# Sequence changes in a minibinder against a Desulfovibrio DUF1653 protein

The target was a DUF1653 domain-containing protein from Desulfovibrio.

Target sequence: MAAIYRHFKGNYYQVVGEGLDTRDDSPIIIYRTLYPSDYALFSRPKAEFLGLARLPDWREVRRFTPVHETELPGEARALLRDSLPLPAHHLPPAD

Starting minibinder: REDFRLIRRYLVSREVVERRGRPMARYILDDPEGPPPHELVLYFALDTMNPEYIEEFVEQVARRRLAAQ

Modelled complex:
């Protein structure tokens, strides 16, 4: 189960939970930065979190790519908190 | 935890409800000084989320709305 991701721009994040958008009951992902930030918690629709982003060269890549904690830079690894169990069907499997 | 005073100012209700077969924490905030809609409803899946993050996230939402004014 992947709780740790790399954004396509290179920053690392930890997924901490799931919620619902009240307008259409669509799932959202709640995640935190693995770098210092005054506003370290974010939400995004789950479909966008798991979806593709288009780069300036028109390539499409995963917006967030699952990574193993051993792949984290030391500064990001030091910011990990105890992970919550997440059902694997909510997140893509790690490659 | 004492830093969550902002959510106490705006919090209308906090309840555990069942939705889509899952236990959810429902937060209802009323922020009359924020952008419309002034009422904000948030749902968090209790089977996937540490409650400490729920309260931290809700407090951060309140702080961001205050800072945007």
């Amino acid at each position: 189960m992947a709780a740790i991701y790399r954004h396509f721009k290179g920053n690392y994040y930890q997924v901490v939970g799931e919620g619902l958008d009240t307008r259409d009951d669509s799932p959202i992902i709640i995640y935190r930065t693995l770098y210092p930030s005054d506003y370290a918690l974010f939400s995004r629709p789950k479909a966008e979190f798991l979806g593709l982003a288009r780069l300036p060269d028109w390539r499409e890549v995963r917006r967030f790519t699952p990574v193993h904690e051993t792949e984290l830079p030391g500064e990001a690894r030091a910011l990990l908190r105890d992970s919550l169990p997440l059902p694997a069907h909510h997140l893509p499997p790690a490659d | 935890r004492e830093d969550f005073r902002l959510i106490r100012r705006y919090l209308v209700s906090r309840e555990v409800v069942e939705r889509r077969g899952r236990p959810m924490a429902r937060y209802i905030l009323d922020d009359p000084e924020g952008p419309p809609p002034h009422e904000l409803v948030l749902y968090f899946a209790l089977d996937t989320m540490n409650p400490e993050y729920i309260e931290e996230f809700v407090e951060q939402v309140a702080r961001r709305r205050l800072a945007a004014q």

The effect of each change was inferred from modelling, so structures and outcomes alike were computed rather than measured.

## Design 1: alanine 45 to leucine, aspartate 47 to valine

These changes were predicted to be damaging relative to the parent, here the starting design. Ala45, on the binder's third strand, had packed against target Glu18 and shared a backbone hydrogen bond with it, while the binder's loop residue Asp47 only grazed target Pro85. The variant could not be placed reliably on the target. Leucine may have crowded the paired strands, though either change could have been responsible.

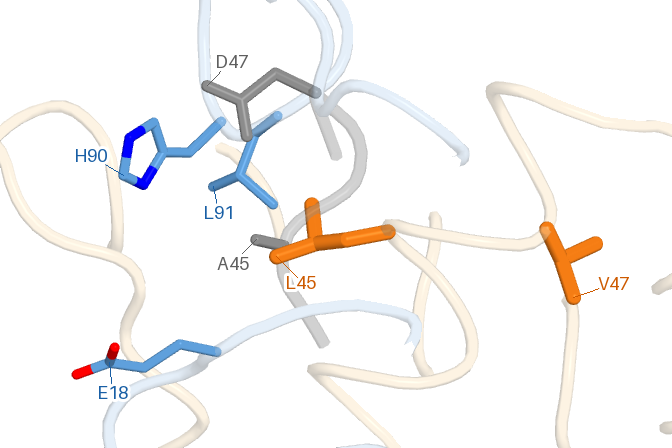
Alanine 45 to leucine and aspartate 47 to valine near target Glu18, His90 and Leu91, with old side chains gray, new ones orange and target residues blue. Only one of the repeated predictions is pictured each time, with dashes for its possible hydrogen bonds; the description keeps to bonds found in a majority of the models.

## Design 2: leucine 42 to lysine, phenylalanine 44 to arginine, alanine 67 to glycine

Computed binding went down. On the binder's third strand, Leu42 had made no consistent target contact and Phe44 had rested on target Ile30. Ala67, in its second helix, had only brushed target Tyr39. Arginine would suit the nonpolar Ile30 poorly and glycine can loosen a helix, but the uncertain complex did not separate these effects.

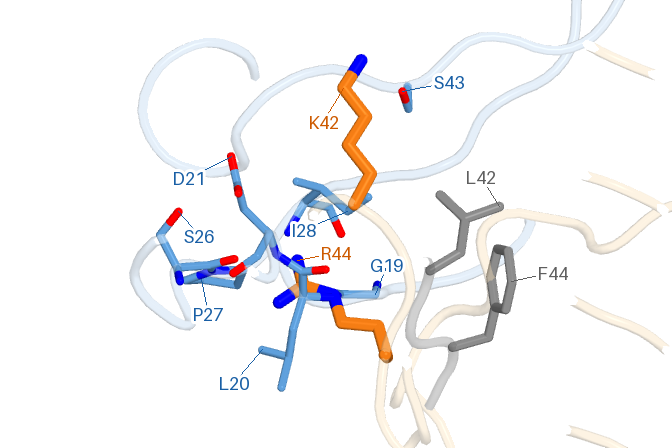
Phenylalanine 44 to arginine and leucine 42 to lysine, overlaid on the parent's pose near target Gly19, Leu20 and Ile28.

## Design 3: arginine 20 to methionine, arginine 22 to serine

Predicted affinity was lower, and the binder's position became unclear. Its loop residue Arg20 had lain against target Leu20 and hydrogen-bonded to the backbone of Asp25, while Arg22, on its second strand, formed a salt bridge with target Glu18. Removing two positive charges beside these acidic residues plausibly cost attraction.

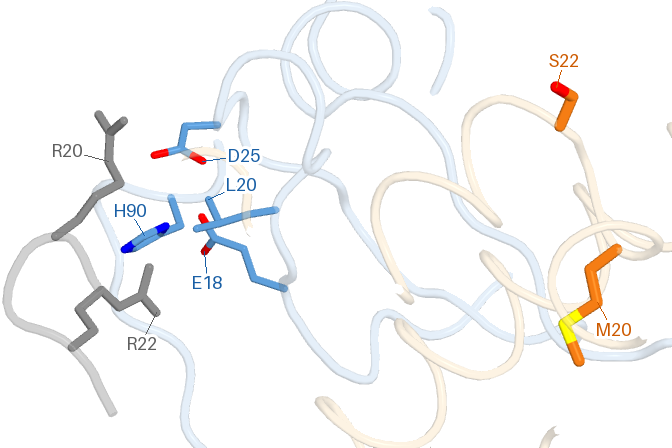
Arginine 20 to methionine and arginine 22 to serine, overlaid near target Glu18, Leu20 and Asp25.

## Design 4: leucine 42 to aspartate, phenylalanine 44 to tyrosine

This design was predicted to bind more weakly and had no dependable binding mode. Tyrosine added a hydroxyl to the binder ring that had touched target Ile30, possibly an awkward place for a polar group. Binder position 42 lay outside the stable contacts, but aspartate is a poor strand former and might have disturbed the fold.

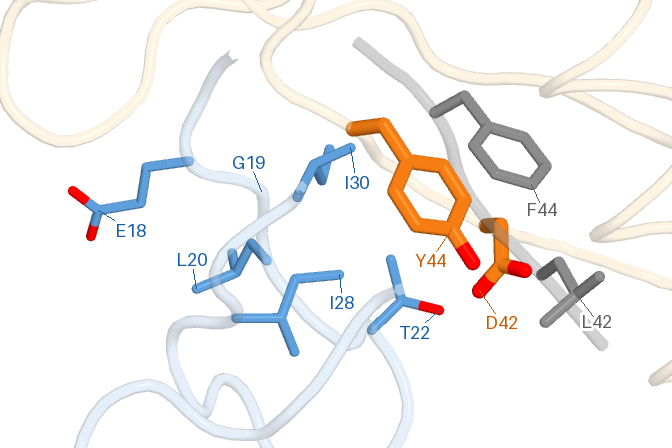
Phenylalanine 44 to tyrosine and leucine 42 to aspartate near target Leu20, Ile28 and Ile30.

## Design 5: arginine 22 to tyrosine, tyrosine 53 to leucine

The pair was predicted to be damaging. Binder Tyr53, in the second helix, had leaned on target Val16, Arg32 and Arg81 and hydrogen-bonded to Arg81. Leucine could not make that bond, nor could tyrosine replace the salt bridge from binder Arg22 to target Glu18. With no clear complex emerging, neither change could be singled out.

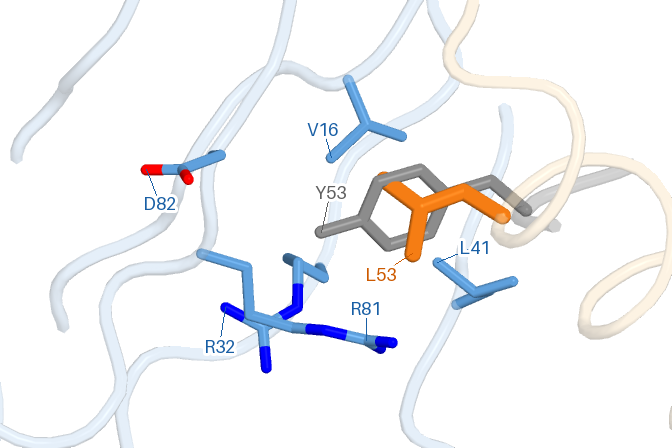
Tyrosine 53 to leucine near target Val16, Arg32 and Arg81.

## Design 6: glutamate 2 to arginine

Computed binding fell with this charge reversal, and the docking became unreliable. Glu2, in a loop at the binder's N-terminus, had no lasting contact with the target, so the contacts did not explain the result.

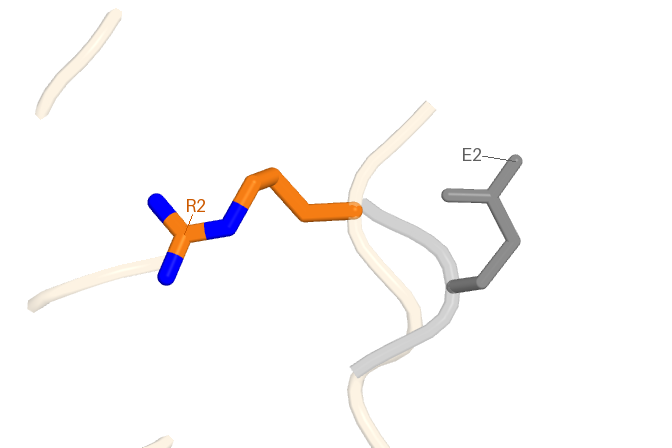
Glutamate 2 to arginine, overlaid on the parent's pose, with no target residue close enough to draw.

## Design 7: methionine 24 to valine

The change lowered predicted affinity. Met24 had extended from the binder's second strand to pack against target Leu20, whereas the variant found no well-defined placement. Valine is also hydrophobic, but it is short and branches next to the backbone, so it probably lacked the reach.

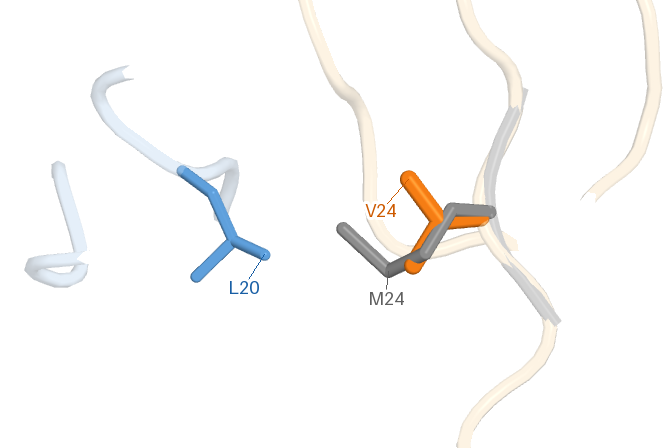
Methionine 24 to valine, overlaid near target Leu20.

## Design 8: asparagine 50 to serine

This design was predicted to bind much more tightly and became the parent. Asn50, in the binder loop after the third strand, had lightly touched target Val16 and Leu84. Serine kept only the faint contact with Leu84, and binder Glu56 stopped packing on target Leu41. These small differences did not account for so large a gain, although a smaller side chain may have let the loop settle better.

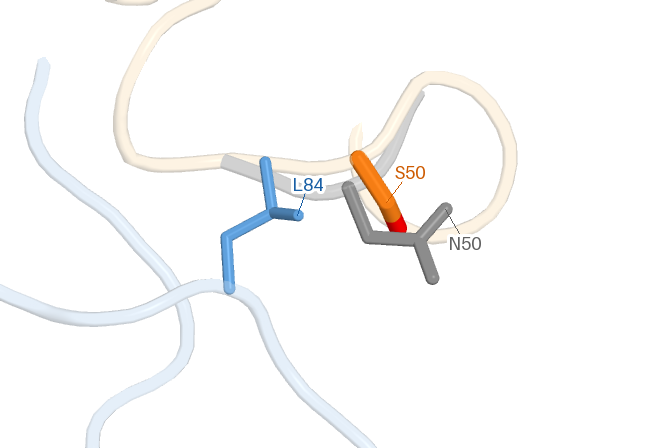
Asparagine 50 to serine near target Leu84.

## Design 9: valine 41 to tyrosine, alanine 45 to aspartate, threonine 48 to asparagine

Computed binding dropped steeply from that of the new parent, leaving no credible complex. All three binder positions had been in contact: Val41 on the third strand with target Thr22, Ala45 with Glu18, and Thr48 in the following loop with Pro87 and, through a hydrogen bond, the Glu18 backbone. Repulsion between the new aspartate and Glu18 was one of several possible causes.

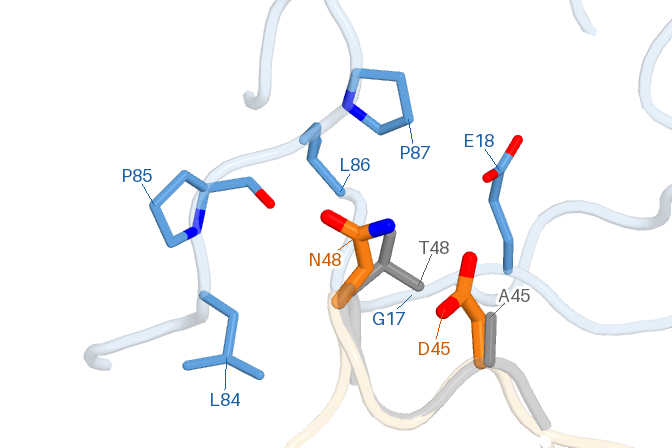
Threonine 48 to asparagine and alanine 45 to aspartate, overlaid near target Glu18, Leu86 and Pro87.

## Design 10: threonine 48 to glutamine

On its own, this change was predicted to be severely damaging. Binder Thr48 had combined a hydrogen bond to the target's Glu18 backbone with packing against Pro87, a dual role suited to its hydroxyl and methyl groups. Glutamine left the binder without a trustworthy position, perhaps because its longer side chain could not reproduce that compact geometry.

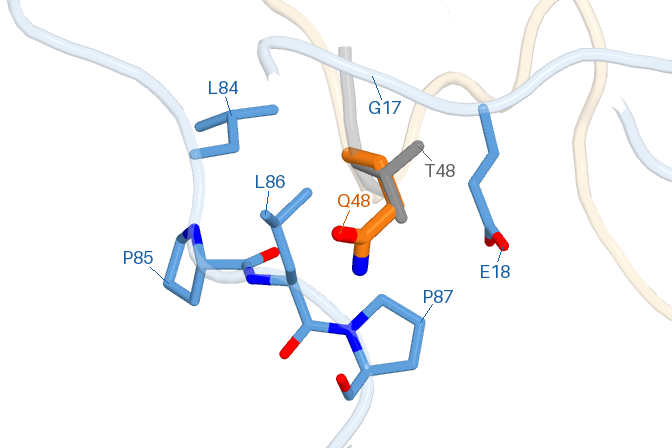
Threonine 48 to glutamine, overlaid near target Gly17, Glu18 and Pro87.

## Design 11: arginine 14 to glutamine, threonine 48 to aspartate

Predicted affinity was far lower, and the complex was poorly defined. Arg14, on the binder's first strand, had not engaged the target consistently, so suspicion fell mainly on position 48. Aspartate is short, but it lacks threonine's methyl group for target Pro87 and would bring negative charge close to Glu18.

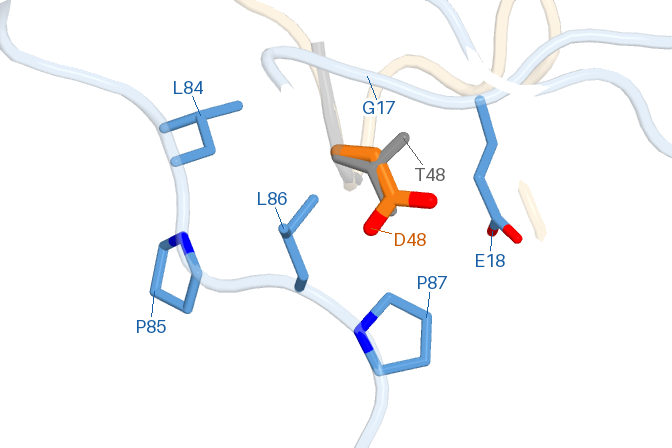
Threonine 48 to aspartate, overlaid near target Glu18, Leu86 and Pro87.

## Design 12: alanine 45 to lysine

The variant was expected to bind far more weakly. Lysine might in principle have paired with target Glu18, against which binder Ala45 had packed, yet no convincing arrangement appeared. Together with the designs carrying leucine or aspartate here, this suggested that small size mattered more than charge where the two backbones met.

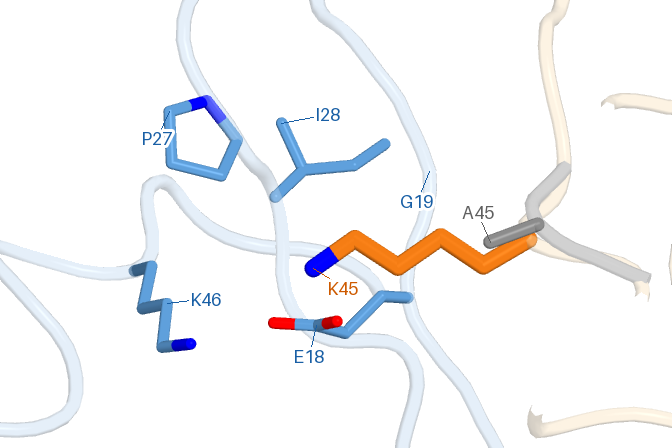
Alanine 45 to lysine, overlaid near target Glu18, Gly19 and Ile28.

## Design 13: alanine 45 to aspartate, arginine 63 to glutamate

Computed binding went down sharply, with the binder's placement again in doubt. Aspartate put a larger, acidic group where binder Ala45 had met target Glu18. Glutamate shortened and reversed the charge of Arg63, which had rested on target Tyr39 from the binder's second helix. Both could have contributed.

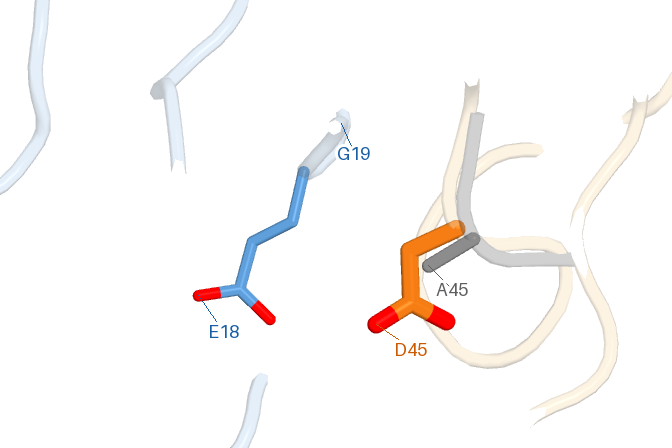
Alanine 45 to aspartate, overlaid near target Glu18 and Gly19.

## Design 14: glutamate 2 to arginine, methionine 24 to phenylalanine, tyrosine 53 to methionine

The combination was predicted to be advantageous, and all three changes passed into the next parent. Binder Phe24 packed on target Leu20 as methionine had, possibly offering it a broader nonpolar face. Binder Tyr53 had contacted target Val16, Arg32, Arg81 and Ser83 and hydrogen-bonded to the Asp82 backbone, but Met53 kept only Val16. Binder Arg20 also lost a salt bridge with target Asp25.

The gain therefore came despite lost contacts and could not be assigned to one change. Binder Arg2 still made no stable contact, and it had been unfavorable alone in the starting design, so its effect either depended on context or was outweighed.

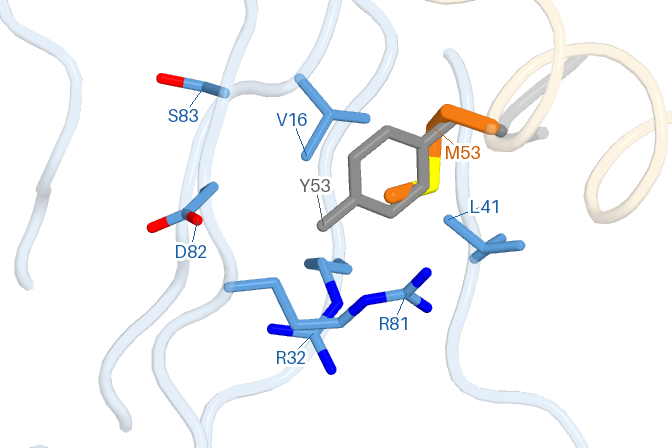
Tyrosine 53 to methionine near target Val16, Arg32, Arg81 and Ser83.

## Design 15: phenylalanine 24 to tyrosine, valine 41 to leucine, aspartate 47 to isoleucine

Although two of these changes were conservative, predicted affinity was much lower. In the parent, binder Phe24 had packed on target Leu20 and Val41 on Thr22, while Asp47 skimmed Leu84 and Pro85. The variant gave no reliable complex to distinguish among an added hydroxyl, altered strand packing and a more hydrophobic loop.

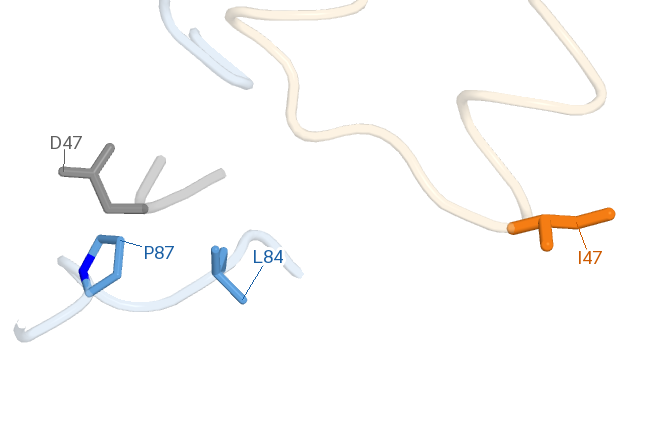
Aspartate 47 to isoleucine, overlaid near target Leu84 and Pro87.

## Design 16: glutamate 56 to tryptophan, glutamine 60 to phenylalanine

These changes to the binder's second helix were predicted to be highly damaging. Glu56 had formed a salt bridge with target Arg81. Gln60 had packed against target Tyr39 and Leu41 and hydrogen-bonded to the backbone of Ala40 and Leu41. The aromatic replacements could not reproduce those polar interactions and may have been too bulky, and the docking became uncertain.

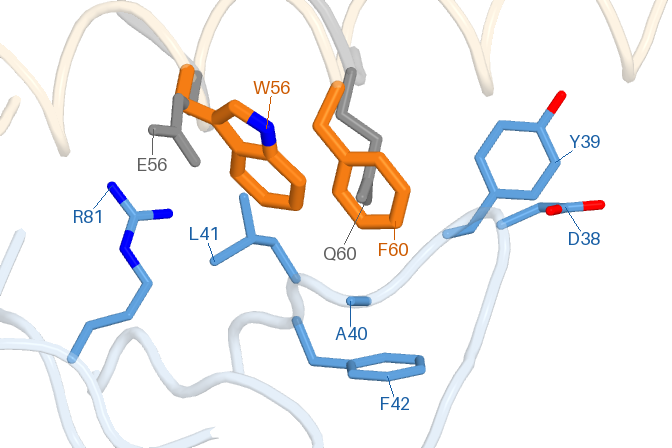
Glutamate 56 to tryptophan and glutamine 60 to phenylalanine, overlaid near target Tyr39, Ala40, Leu41 and Arg81.

## Design 17: glutamate 56 to alanine, glutamine 60 to leucine

Computed binding fell heavily here too, with no settled binding mode. These smaller binder side chains likewise could neither pair with target Arg81 nor hydrogen-bond to the Ala40 and Leu41 backbone. Lost polar interactions thus fitted both designs better than bulk alone, though the two positions were never changed separately.

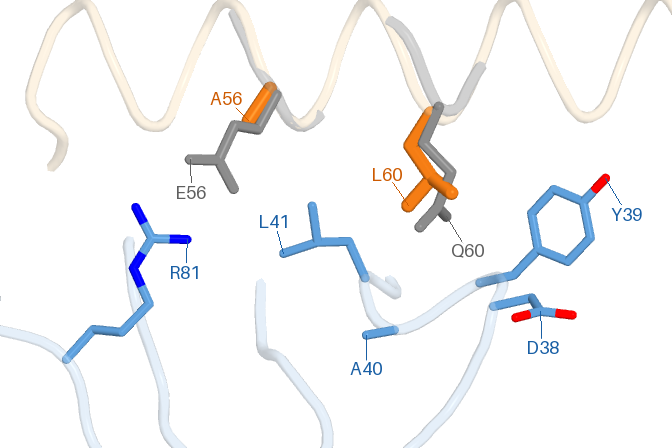
Glutamine 60 to leucine and glutamate 56 to alanine, overlaid near target Ala40, Leu41 and Arg81.

## Design 18: arginine 8 to glutamate, glutamate 39 to arginine

Predicted affinity was higher, and this design became the parent. Neither position 8, in the binder's first helix, nor position 39, on its third strand, contacted the target consistently before or after. Binder Met53 did gain packing against target Arg32. The exchanged charges may have acted indirectly through the binder's fold, but the contacts offered little explanation.

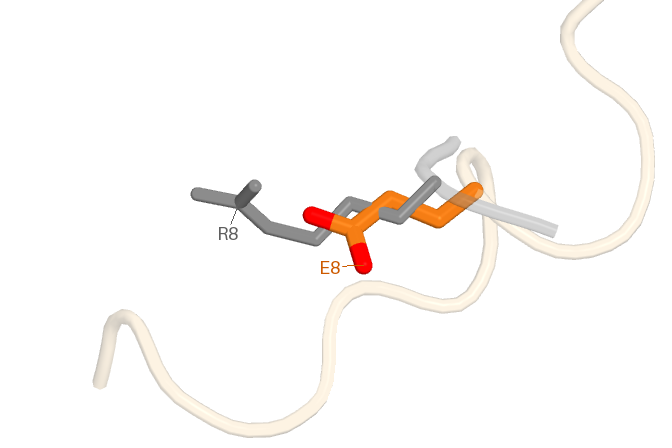
Arginine 8 to glutamate, with no target residue close enough to draw.

## Design 19: arginine 19 to glutamine

This design was predicted to bind much more weakly than the parent. From the binder's first strand, Arg19 had lain against target Leu20 and formed a salt bridge with Asp25. Shorter, neutral glutamine could not supply that charge pairing, which probably explained why the binder no longer docked convincingly.

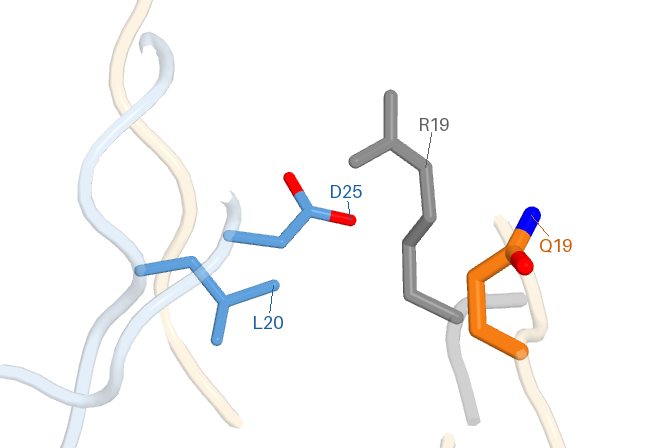
Arginine 19 to glutamine, overlaid near target Leu20 and Asp25.

## What the predictions favored against this target

Design 18 was the best overall, with a confidently modelled interface and far higher predicted affinity than the start. It carried the new residues Arg2, Glu8, Phe24, Arg39, Ser50 and Met53.

Final sequence: RRDFRLIERYLVSREVVERRGRPFARYILDDPEGPPPHRLVLYFALDTMSPEMIEEFVEQVARRRLAAQ

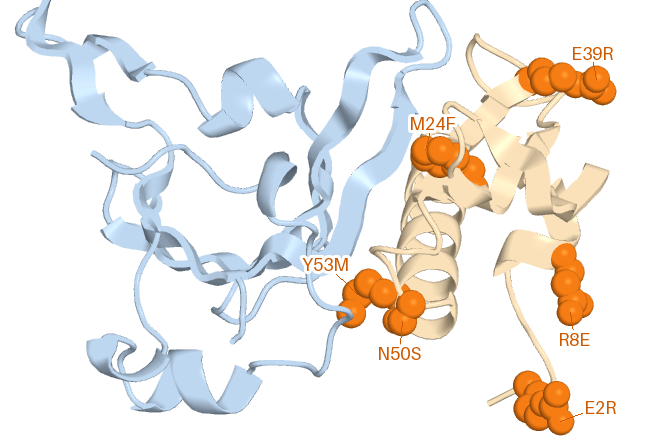
The whole final complex, with the target pale blue, the binder pale orange and side chains that differ from the start as orange spheres.

The predictions favored a binder strand paired with the target's, with Tyr43 and Ala45 making backbone hydrogen bonds to target Leu20 and Glu18. This arrangement appeared to need a small side chain at binder position 45 and threonine at 48, which bonded to the Glu18 backbone and packed on Leu86 and Pro87. Serine was strongly preferred to asparagine at binder position 50.

Nonpolar binder side chains covered the surrounding surface: Phe24 on target Leu20, Val41 on Thr22, Phe44 and Phe57 on Ile30, and Met49 and Met53 on Val16. Of these, Met49 and Phe57 were never varied. Polar partners completed the modelled interface, with binder Arg19 at target Asp25, Arg22 at Glu18, Glu56 at Arg81 and Gln60 at the Ala40 and Leu41 backbone, while binder Arg63 and Arg64 rested on target Tyr39.

The clearest things to avoid, each predicted to be damaging alone, were valine at binder position 24, lysine at 45, glutamine at 48 and glutamine at 19. The combined changes also argued against polar replacements for binder Phe44 and against trading its Glu56 and Gln60 for hydrophobic side chains.